The starting design is an antibody Fv, with a heavy chain (HC) and a light chain (LC), set against a heavy-metal-associated domain-containing protein from Verrucomicrobiota. All structures and changes in binding here are computed, not measured.

Target: METNLQNDGTETRRIGIAGMTCEKCVRRVEKALRGVDGVRDVQVDLNSAVATVRFETARTNIASLHEALLQSGYRPSAEMPV

Starting design: VH: EVKLVESGGDLVKPGGSLKLSCAASGFTFSEYFMSWVRQTPDKRLEWVATIIESGSSTYYPDSVKGRFTISRDNAKNTLYLQIDSLKSEDTAIYFCARDDVTEGLDYWGQGTSVTVSS VL: DIVMTQSPATLSVTPGDRVSLSCRASQTIVIFLHWYQQKSHESPRLLIKFASTLASGIPSRFSGSGSGSDFTLSINSVEPEDVGVYYCQNDVRSPITFGGGTKLEIK

The two are predicted to dock like this:
């Protein structure tokens, strides 16, 4: 549940997701992000259309997460929460 | 090895009710969405219900909303469709299908026939 | 609701022919399009998922292409066992909708 309070080599980012309208979308976004090497945790909120991702910065980056979403048919929002 | 077997289809009068069942085997039932799709006599396919893994959320098209209820019993590996207030346009073969959200409807049962006739 | 329109309604071919079946969505569905085959007296079978990915166990003569609103199912060398009806399906959002089908026949 908790991202640890220590810097364990991970970063947590929030990514807005365009076109996420149903529970299937939630599952698809979760699978796309978890499939990226180095992702440790994914939580997707349908109501806010936001995915919260914790990932190992030595293994991946935000650009790789965006690419995985695009390949799965979902566009990261231009007004992505910080 | 994945197997889905529907039952409960029958000849009924308008206004009647039926409960369809789908027995699942060969996979971890509780990990999948499940759907009902019907095929009308003109061979058209129409989606009629979807239920998520836990059963806590269900989805229907407007044509059946309020009359159809999808449910599941994960302990018995069984999917259900309660069909109330039956109309002649509900005449169809009803298929249960495994709804793998990243694969589509990847396994279908053989179907069970519902005929609504006065 | 997203209307899925398939053409032609019927396609009569000779074994070995290359054929293409069209499916159009009334609104963009991105890549959330699946293709199913239904042989006489059988249930539908998943052929192509997400516009272009071959489902497990499906022969490589089947392929899918397209995105947005225009999609194509291709069979590069039709075999007699391919006789049946082919349906496309919108899976982008509720309500989930199917095309009316294309019947493939052998002359």
């Amino acid at each position: 549940m908790e991202t640890n309070l220590q810097n364990d080599g991970t970063e947590t980012r929030r990514i807005g997701i365009a076109g996420m309208t149903c529970e299937k979308c939630v599952r698809r976004v979760e699978k796309a992000l978890r499939g990226v090497d180095g992702v440790r945790d994914v939580q997707v909120d349908l109501n806010s259309a936001v995915a919260t991702v914790r990932f190992e910065t030595a293994r991946t980056n935000i650009a790789s997460l965006h690419e995985a979403l695009l390949q799965s048919g979902y566009r990261p929002s231009a007004e992505m929460p910080v | 090895e994945v197997k889905l077997v529907e039952s409960g289809g029958d000849l009924v009068k308008p206004g009647g009710s039926l409960k369809l069942s789908c027995a699942a085997s060969g996979f971890t039932f509780s990990e999948y969405f499940m759907s009902w799709v019907r095929q009308t006599p003109d061979k058209r396919l129409e989606w009629v219900a979807t239920i998520i893994e836990s059963g806590s959320s269900t989805y229907y098209p407007d044509s059946v909303k309020g009359r159809f209820t999808i449910s599941r019993d994960n302990a018995k590996n069984t999917l259900y469709l309660q069909i109330d207030s039956l109309k002649s346009e509900d005449t169809a073969i009803y298929f249960c299908a495994r709804d793998d959200v990243t694969e589509g409807l990847d396994y279908w049962g053989q179907g069970t026939s519902v005929t609504v006739s006065s | 609701d997203i209307v899925m329109t398939q053409s032609p309604a019927t396609l009569s071919v000779t074994p070995g022919d290359r054929v293409s079946l069209s499916c159009r969505a009334s609104q963009t569905i991105v890549i959330f399009l699946h293709w199913y085959q239904q042989k006489s007296h059988e249930s539908p079978r998943l052929l192509i998922k997400f516009a272009s990915t071959l489902a497990s166990g499906i022969p490589s003569r089947f392929s899918g292409s397209g995105s947005g609103s225009d999609f194509t199912l291709s069979i590069n060398s039709v075999e007699p066992e391919d006789v049946g009806v082919y349906y496309c399906q919108n899976d982008v959002r509720s309500p989930i909708t199917f095309g009316g089908g294309t019947k493939l026949e052998i002359k």

Numbering runs sequentially along each chain. The HC loops sit against a helical, largely basic target surface formed by Glu23, Lys24, Arg27, Arg28 and Lys31. The LC shares Lys24 and Arg28 and covers the target loop at Gly73 and Tyr74. Each mutant is made from the best design so far, called the template.

HC Phe33 packs against target Glu23, Lys24 and Arg27, while LC Asp91 forms salt bridges with Lys24 and Arg28. How would you rate HC Phe33Ile/LC Asp91Tyr? Very harmful, the prediction says, and no reliable pose emerges. Losing both an aromatic surface and a charge partner is a plausible cause.

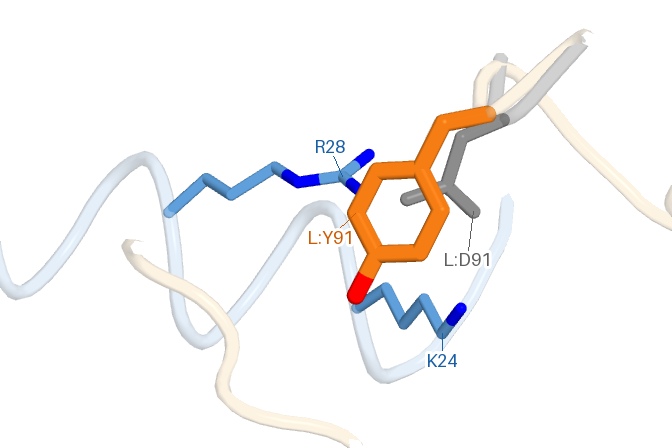
LC Asp91Tyr, overlaid on the template's pose near target Lys24 and Arg28, with the old side chain gray, the new one orange and the target blue. In every panel, a dashed line is a polar contact in that particular model; the text goes by what most predictions agree on, which may be fewer bonds.

LC Thr53 has no steady target contact, and LC Arg93 grazes target Thr21. Would LC Thr53Ser/Arg93Gly help or hurt? It is predicted to help, and becomes the template. Ser53 stays out of contact, and Gly93 brushes Thr21 and Cys22. Removing a bulky positive side chain near a basic surface may be useful, though neither mutation is tested alone.

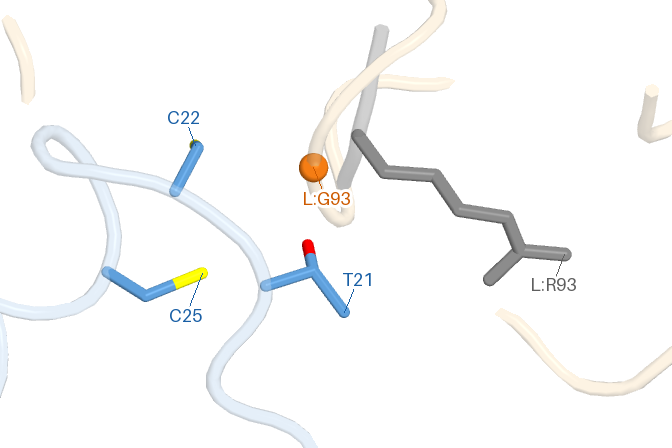
LC Arg93Gly near target Thr21, Cys22 and Cys25.

HC Thr102 hydrogen-bonds to and packs against target Lys31, and LC Val92 lightly touches Thr21, Cys25 and Arg28. Which binds more tightly, the template or HC Thr102Ser/LC Val92Ile? The mutant is expected to, so it is carried forward. Ser102 keeps the hydrogen bond without the packing, and Ile92 makes the same faint contacts as valine. These contacts do not explain the gain.

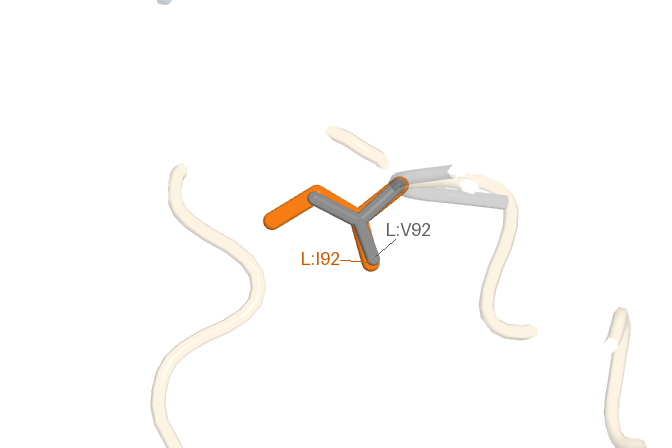
LC Val92Ile, with no target residue close enough to draw.

HC Ser102 now hydrogen-bonds to target Lys31, and LC His34 just reaches Arg28. Is HC Ser102Trp/LC His34Arg a gain or a loss? Seemingly a large loss, with no dependable predicted pose. Tryptophan removes the hydroxyl and may crowd the site, while arginine could repel Arg28.

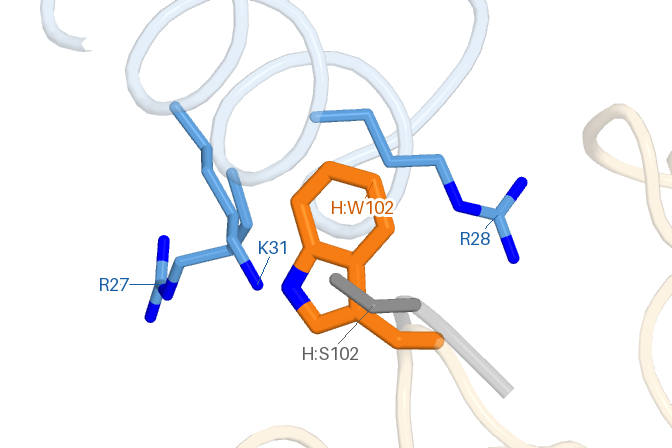
HC Ser102Trp near target Arg27, Arg28 and Lys31.

HC Ile52 rests on target Glu23, and HC Ser102 bonds to Lys31. Does HC Ile52Val/Ser102Glu help or hurt? It hurts predicted binding. Val52 still meets Glu23, and Glu102 gains packing and a salt bridge with Lys31. The smaller valine may fit less snugly, or the new charge pair may not repay the cost of shedding water.

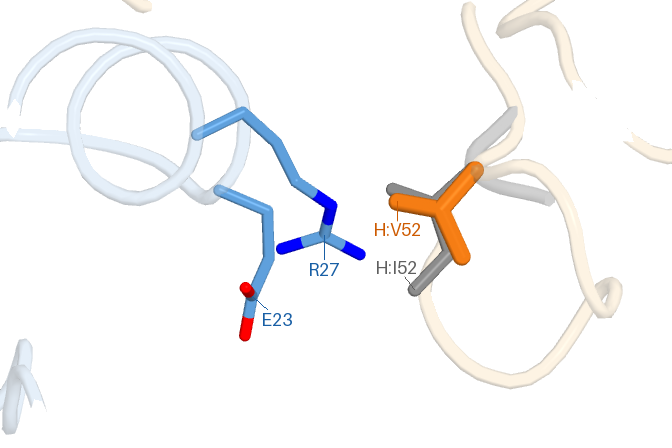
HC Ile52Val beside target Glu23 and Arg27.

HC Val101 packs against target Lys24 and Arg27 and has a backbone hydrogen bond with Arg28, while HC Ser102 holds Lys31. Is HC Val101Gln/Ser102Trp a gain, a loss or a wash? A heavy predicted loss, and its placement is uncertain. Two larger side chains may overfill the space between this loop and the helix.

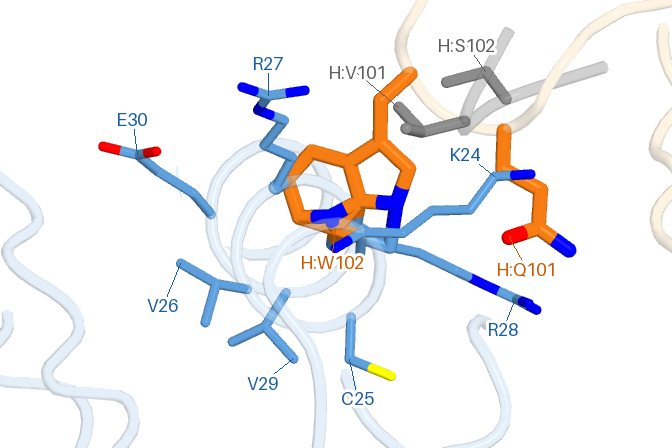
HC Val101Gln/Ser102Trp along target Lys24 through Glu30.

In the template, HC Tyr59 packs on target Cys22 and hydrogen-bonds to the Glu23 backbone, and HC Val101 lies against Lys24 and Arg27. How does HC Tyr59Trp/Val101Glu rate? Most likely very harmful, by the prediction. Trp59 packs on Cys22 and Glu23 but loses the hydrogen bond. Glu101 trades Lys24 packing for Arg28 and keeps the backbone bond, yet forms no salt bridge. LC Ser94 gains a backbone bond with Thr21, but LC Ile31 and Phe32 leave Gly73, and LC Phe50 leaves Arg28. These wider changes suggest the whole Fv shifts.

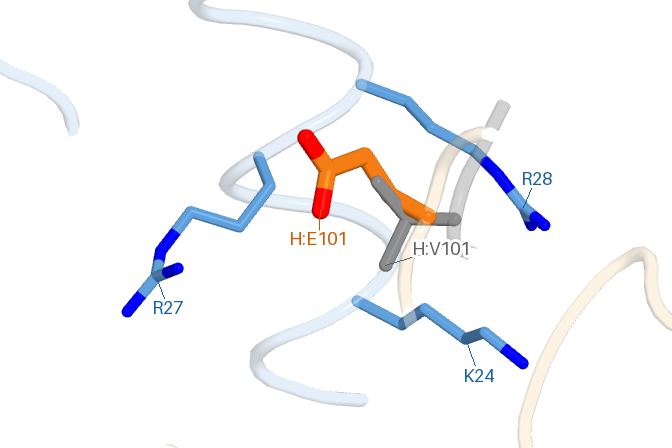
HC Val101Glu among target Lys24, Arg27 and Arg28.

HC Glu53 forms a salt bridge with target Arg27, which HC Val101 packs against along with Lys24. Would HC Glu53Asp/Val101Gly help or hurt the interaction? It is predicted to hurt badly, leaving no trustworthy pose. Aspartate may be too short to reach Arg27, and glycine gives up the packing and may loosen the loop.

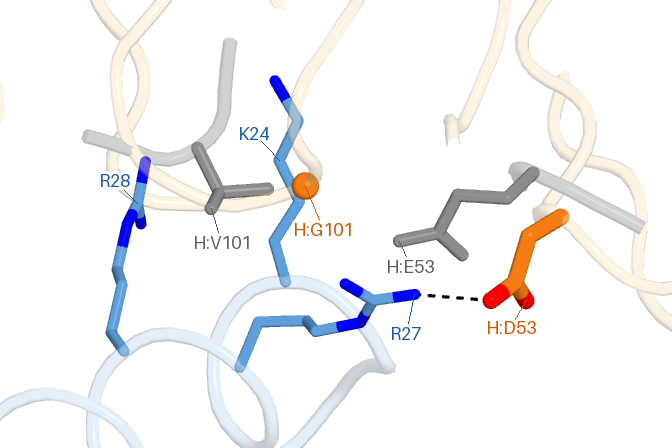
HC Glu53Asp/Val101Gly near target Lys24, Arg27 and Arg28.

HC Phe33 and Ile52 both contact target Glu23, and the ring also covers Lys24 and Arg27. Which binds more tightly, the template or HC Phe33Gly/Ile52Lys? The template, by a wide computed margin, and the mutant cannot be placed with confidence. Glycine probably leaves a hollow, while lysine, though it could pair with Glu23, adds positive charge near Arg27.

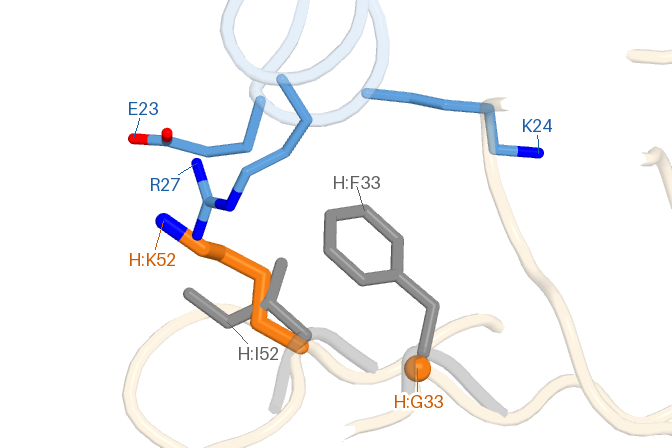
HC Phe33Gly/Ile52Lys, overlaid on the template's pose by target Glu23, Lys24 and Arg27.

HC Glu53 and Asp99 form salt bridges with target Arg27 and Lys24, respectively. Would you call HC Glu53Tyr/Asp99Trp a gain or a loss? Seemingly a severe loss, with no settled arrangement predicted. Bulky neutral rings are probably poor substitutes for two charge partners.

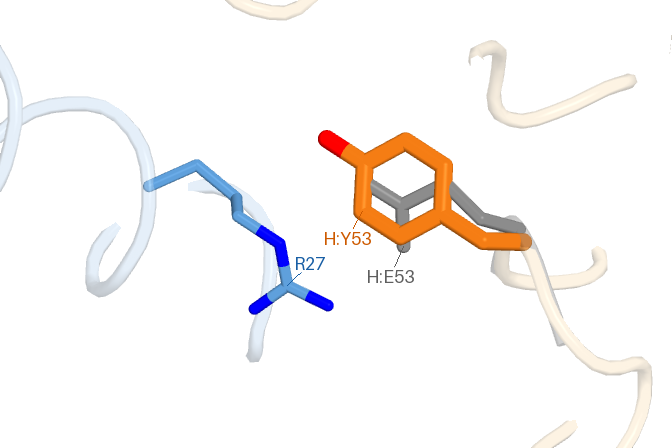
HC Glu53Tyr, overlaid on the template's pose by target Arg27.

LC Val30 packs on target Gly73, and LC Ile92 skims Thr21, Cys25 and Arg28. Does LC Val30Ile/Ile92Asn help or hurt? It hurts, in the model. Ile30 still packs on Gly73, but Asn92 has no steady contact. Even light nonpolar contact at 92 may matter, though the extra bulk at 30 could also be responsible.

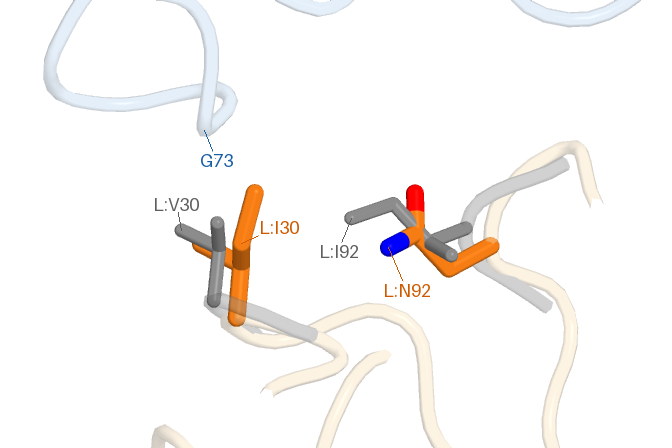
LC Val30Ile/Ile92Asn, with target Gly73.

HC Ser57 grazes target Glu23, and HC Ser102 hydrogen-bonds to Lys31. Is HC Ser57Thr/Ser102Thr a gain, a loss or a wash? A predicted gain, making it the new template. Thr57 still only grazes Glu23, while the restored Thr102 adds packing to its bond with Lys31. That packing may help, but the opposite swap also appeared in an improved mutant, so threonine at 102 cannot take sole credit.

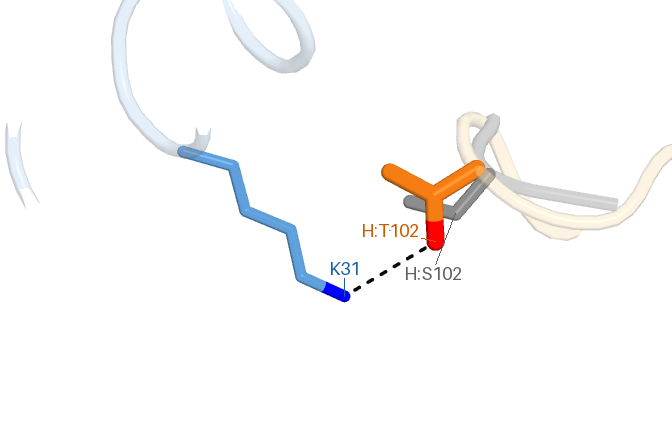
HC Ser102Thr beside target Lys31.

HC Ile52 packs on target Glu23, next to the salt bridge between HC Glu53 and Arg27. How would you rate HC Ile52Phe/Glu53Tyr? Very harmful in the prediction, which yields no credible pose. The acid that paired with Arg27 is gone, and two adjacent rings may crowd the helix.

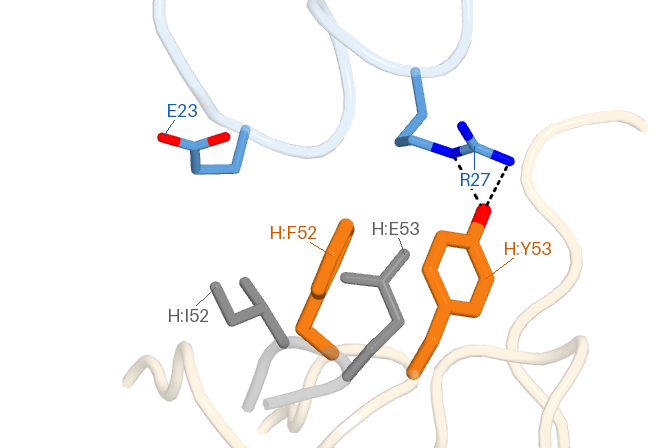
HC Ile52Phe/Glu53Tyr near target Glu23 and Arg27.

HC Thr102 bonds to and packs against target Lys31, and LC Val30 rests on Gly73. Would HC Thr102Asp/LC Val30Asn help or hurt? It is expected to hurt. Both residues keep their packing, while Asp102 forms a salt bridge with Lys31 and Asn30 hydrogen-bonds to the Gly73 backbone. The contacts alone do not explain the drop, though these polar groups may be costly to take out of water.

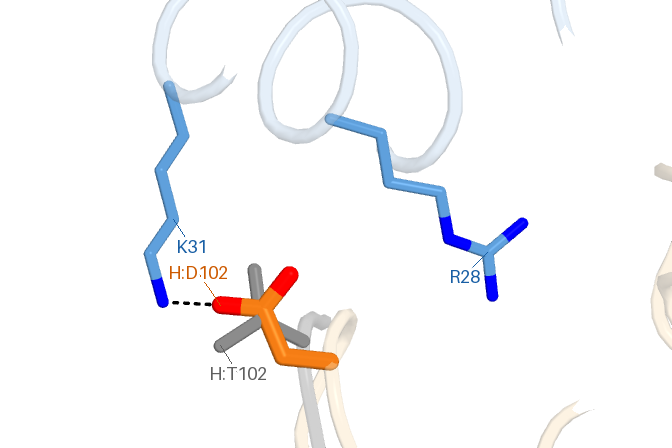
HC Thr102Asp near target Arg28 and Lys31.

HC Phe33 lies across target Glu23, Lys24 and Arg27, and LC Ile92 brushes Thr21, Cys25 and Arg28. Which binds more tightly, the template or HC Phe33Pro/LC Ile92His? The template is strongly favored in the prediction, and the mutant's position is unresolved. Proline removes the aromatic surface and may distort the loop, while histidine may fit poorly at 92.

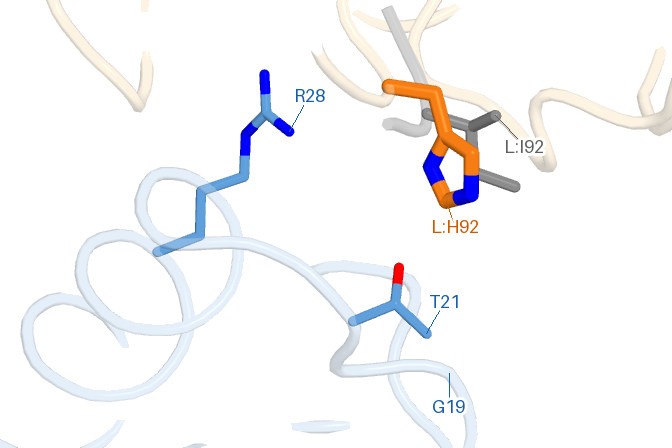
LC Ile92His near target Gly19, Thr21 and Arg28.

The best design overall carries HC Ser57Thr and LC Thr53Ser/Val92Ile/Arg93Gly, with HC Thr102 back as it began. It is predicted to bind far better than the start, with moderate confidence in the modelled interface.

Final design: VH: EVKLVESGGDLVKPGGSLKLSCAASGFTFSEYFMSWVRQTPDKRLEWVATIIESGSTTYYPDSVKGRFTISRDNAKNTLYLQIDSLKSEDTAIYFCARDDVTEGLDYWGQGTSVTVSS VL: DIVMTQSPATLSVTPGDRVSLSCRASQTIVIFLHWYQQKSHESPRLLIKFASSLASGIPSRFSGSGSGSDFTLSINSVEPEDVGVYYCQNDIGSPITFGGGTKLEIK

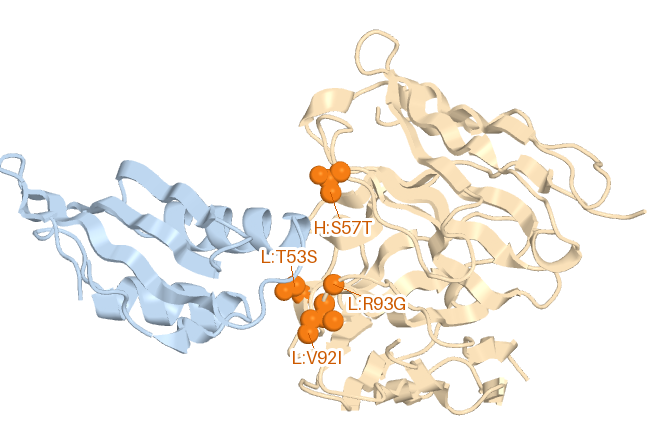
The final complex, with the target pale blue, the binder pale orange and side chains that differ from the start as orange spheres.

The predictions favor keeping three acids against the target's basic helix: HC Glu53 for Arg27, HC Asp99 for Lys24, and LC Asp91 for Lys24 and Arg28. Around them, they favor aromatic HC Phe33 and branched HC Ile52 and Val101 for packing, with HC Tyr59 bonding to the Glu23 backbone. Target Lys31 appears best served by a small hydroxyl side chain, threonine or serine, at HC 102. On the LC, nonpolar Val30, Ile31 and Phe32 cover the Gly73 loop, and Phe32 and Phe50 pack on Arg28.

Because mutations come in pairs, these preferences are inferences. The predicted gains involve small substitutions or trimming at the edge of the interface. The predictions argue against removing the existing acids, replacing HC Phe33 or Val101, putting tryptophan or an acid at HC 102, or assuming that one more salt bridge means tighter binding.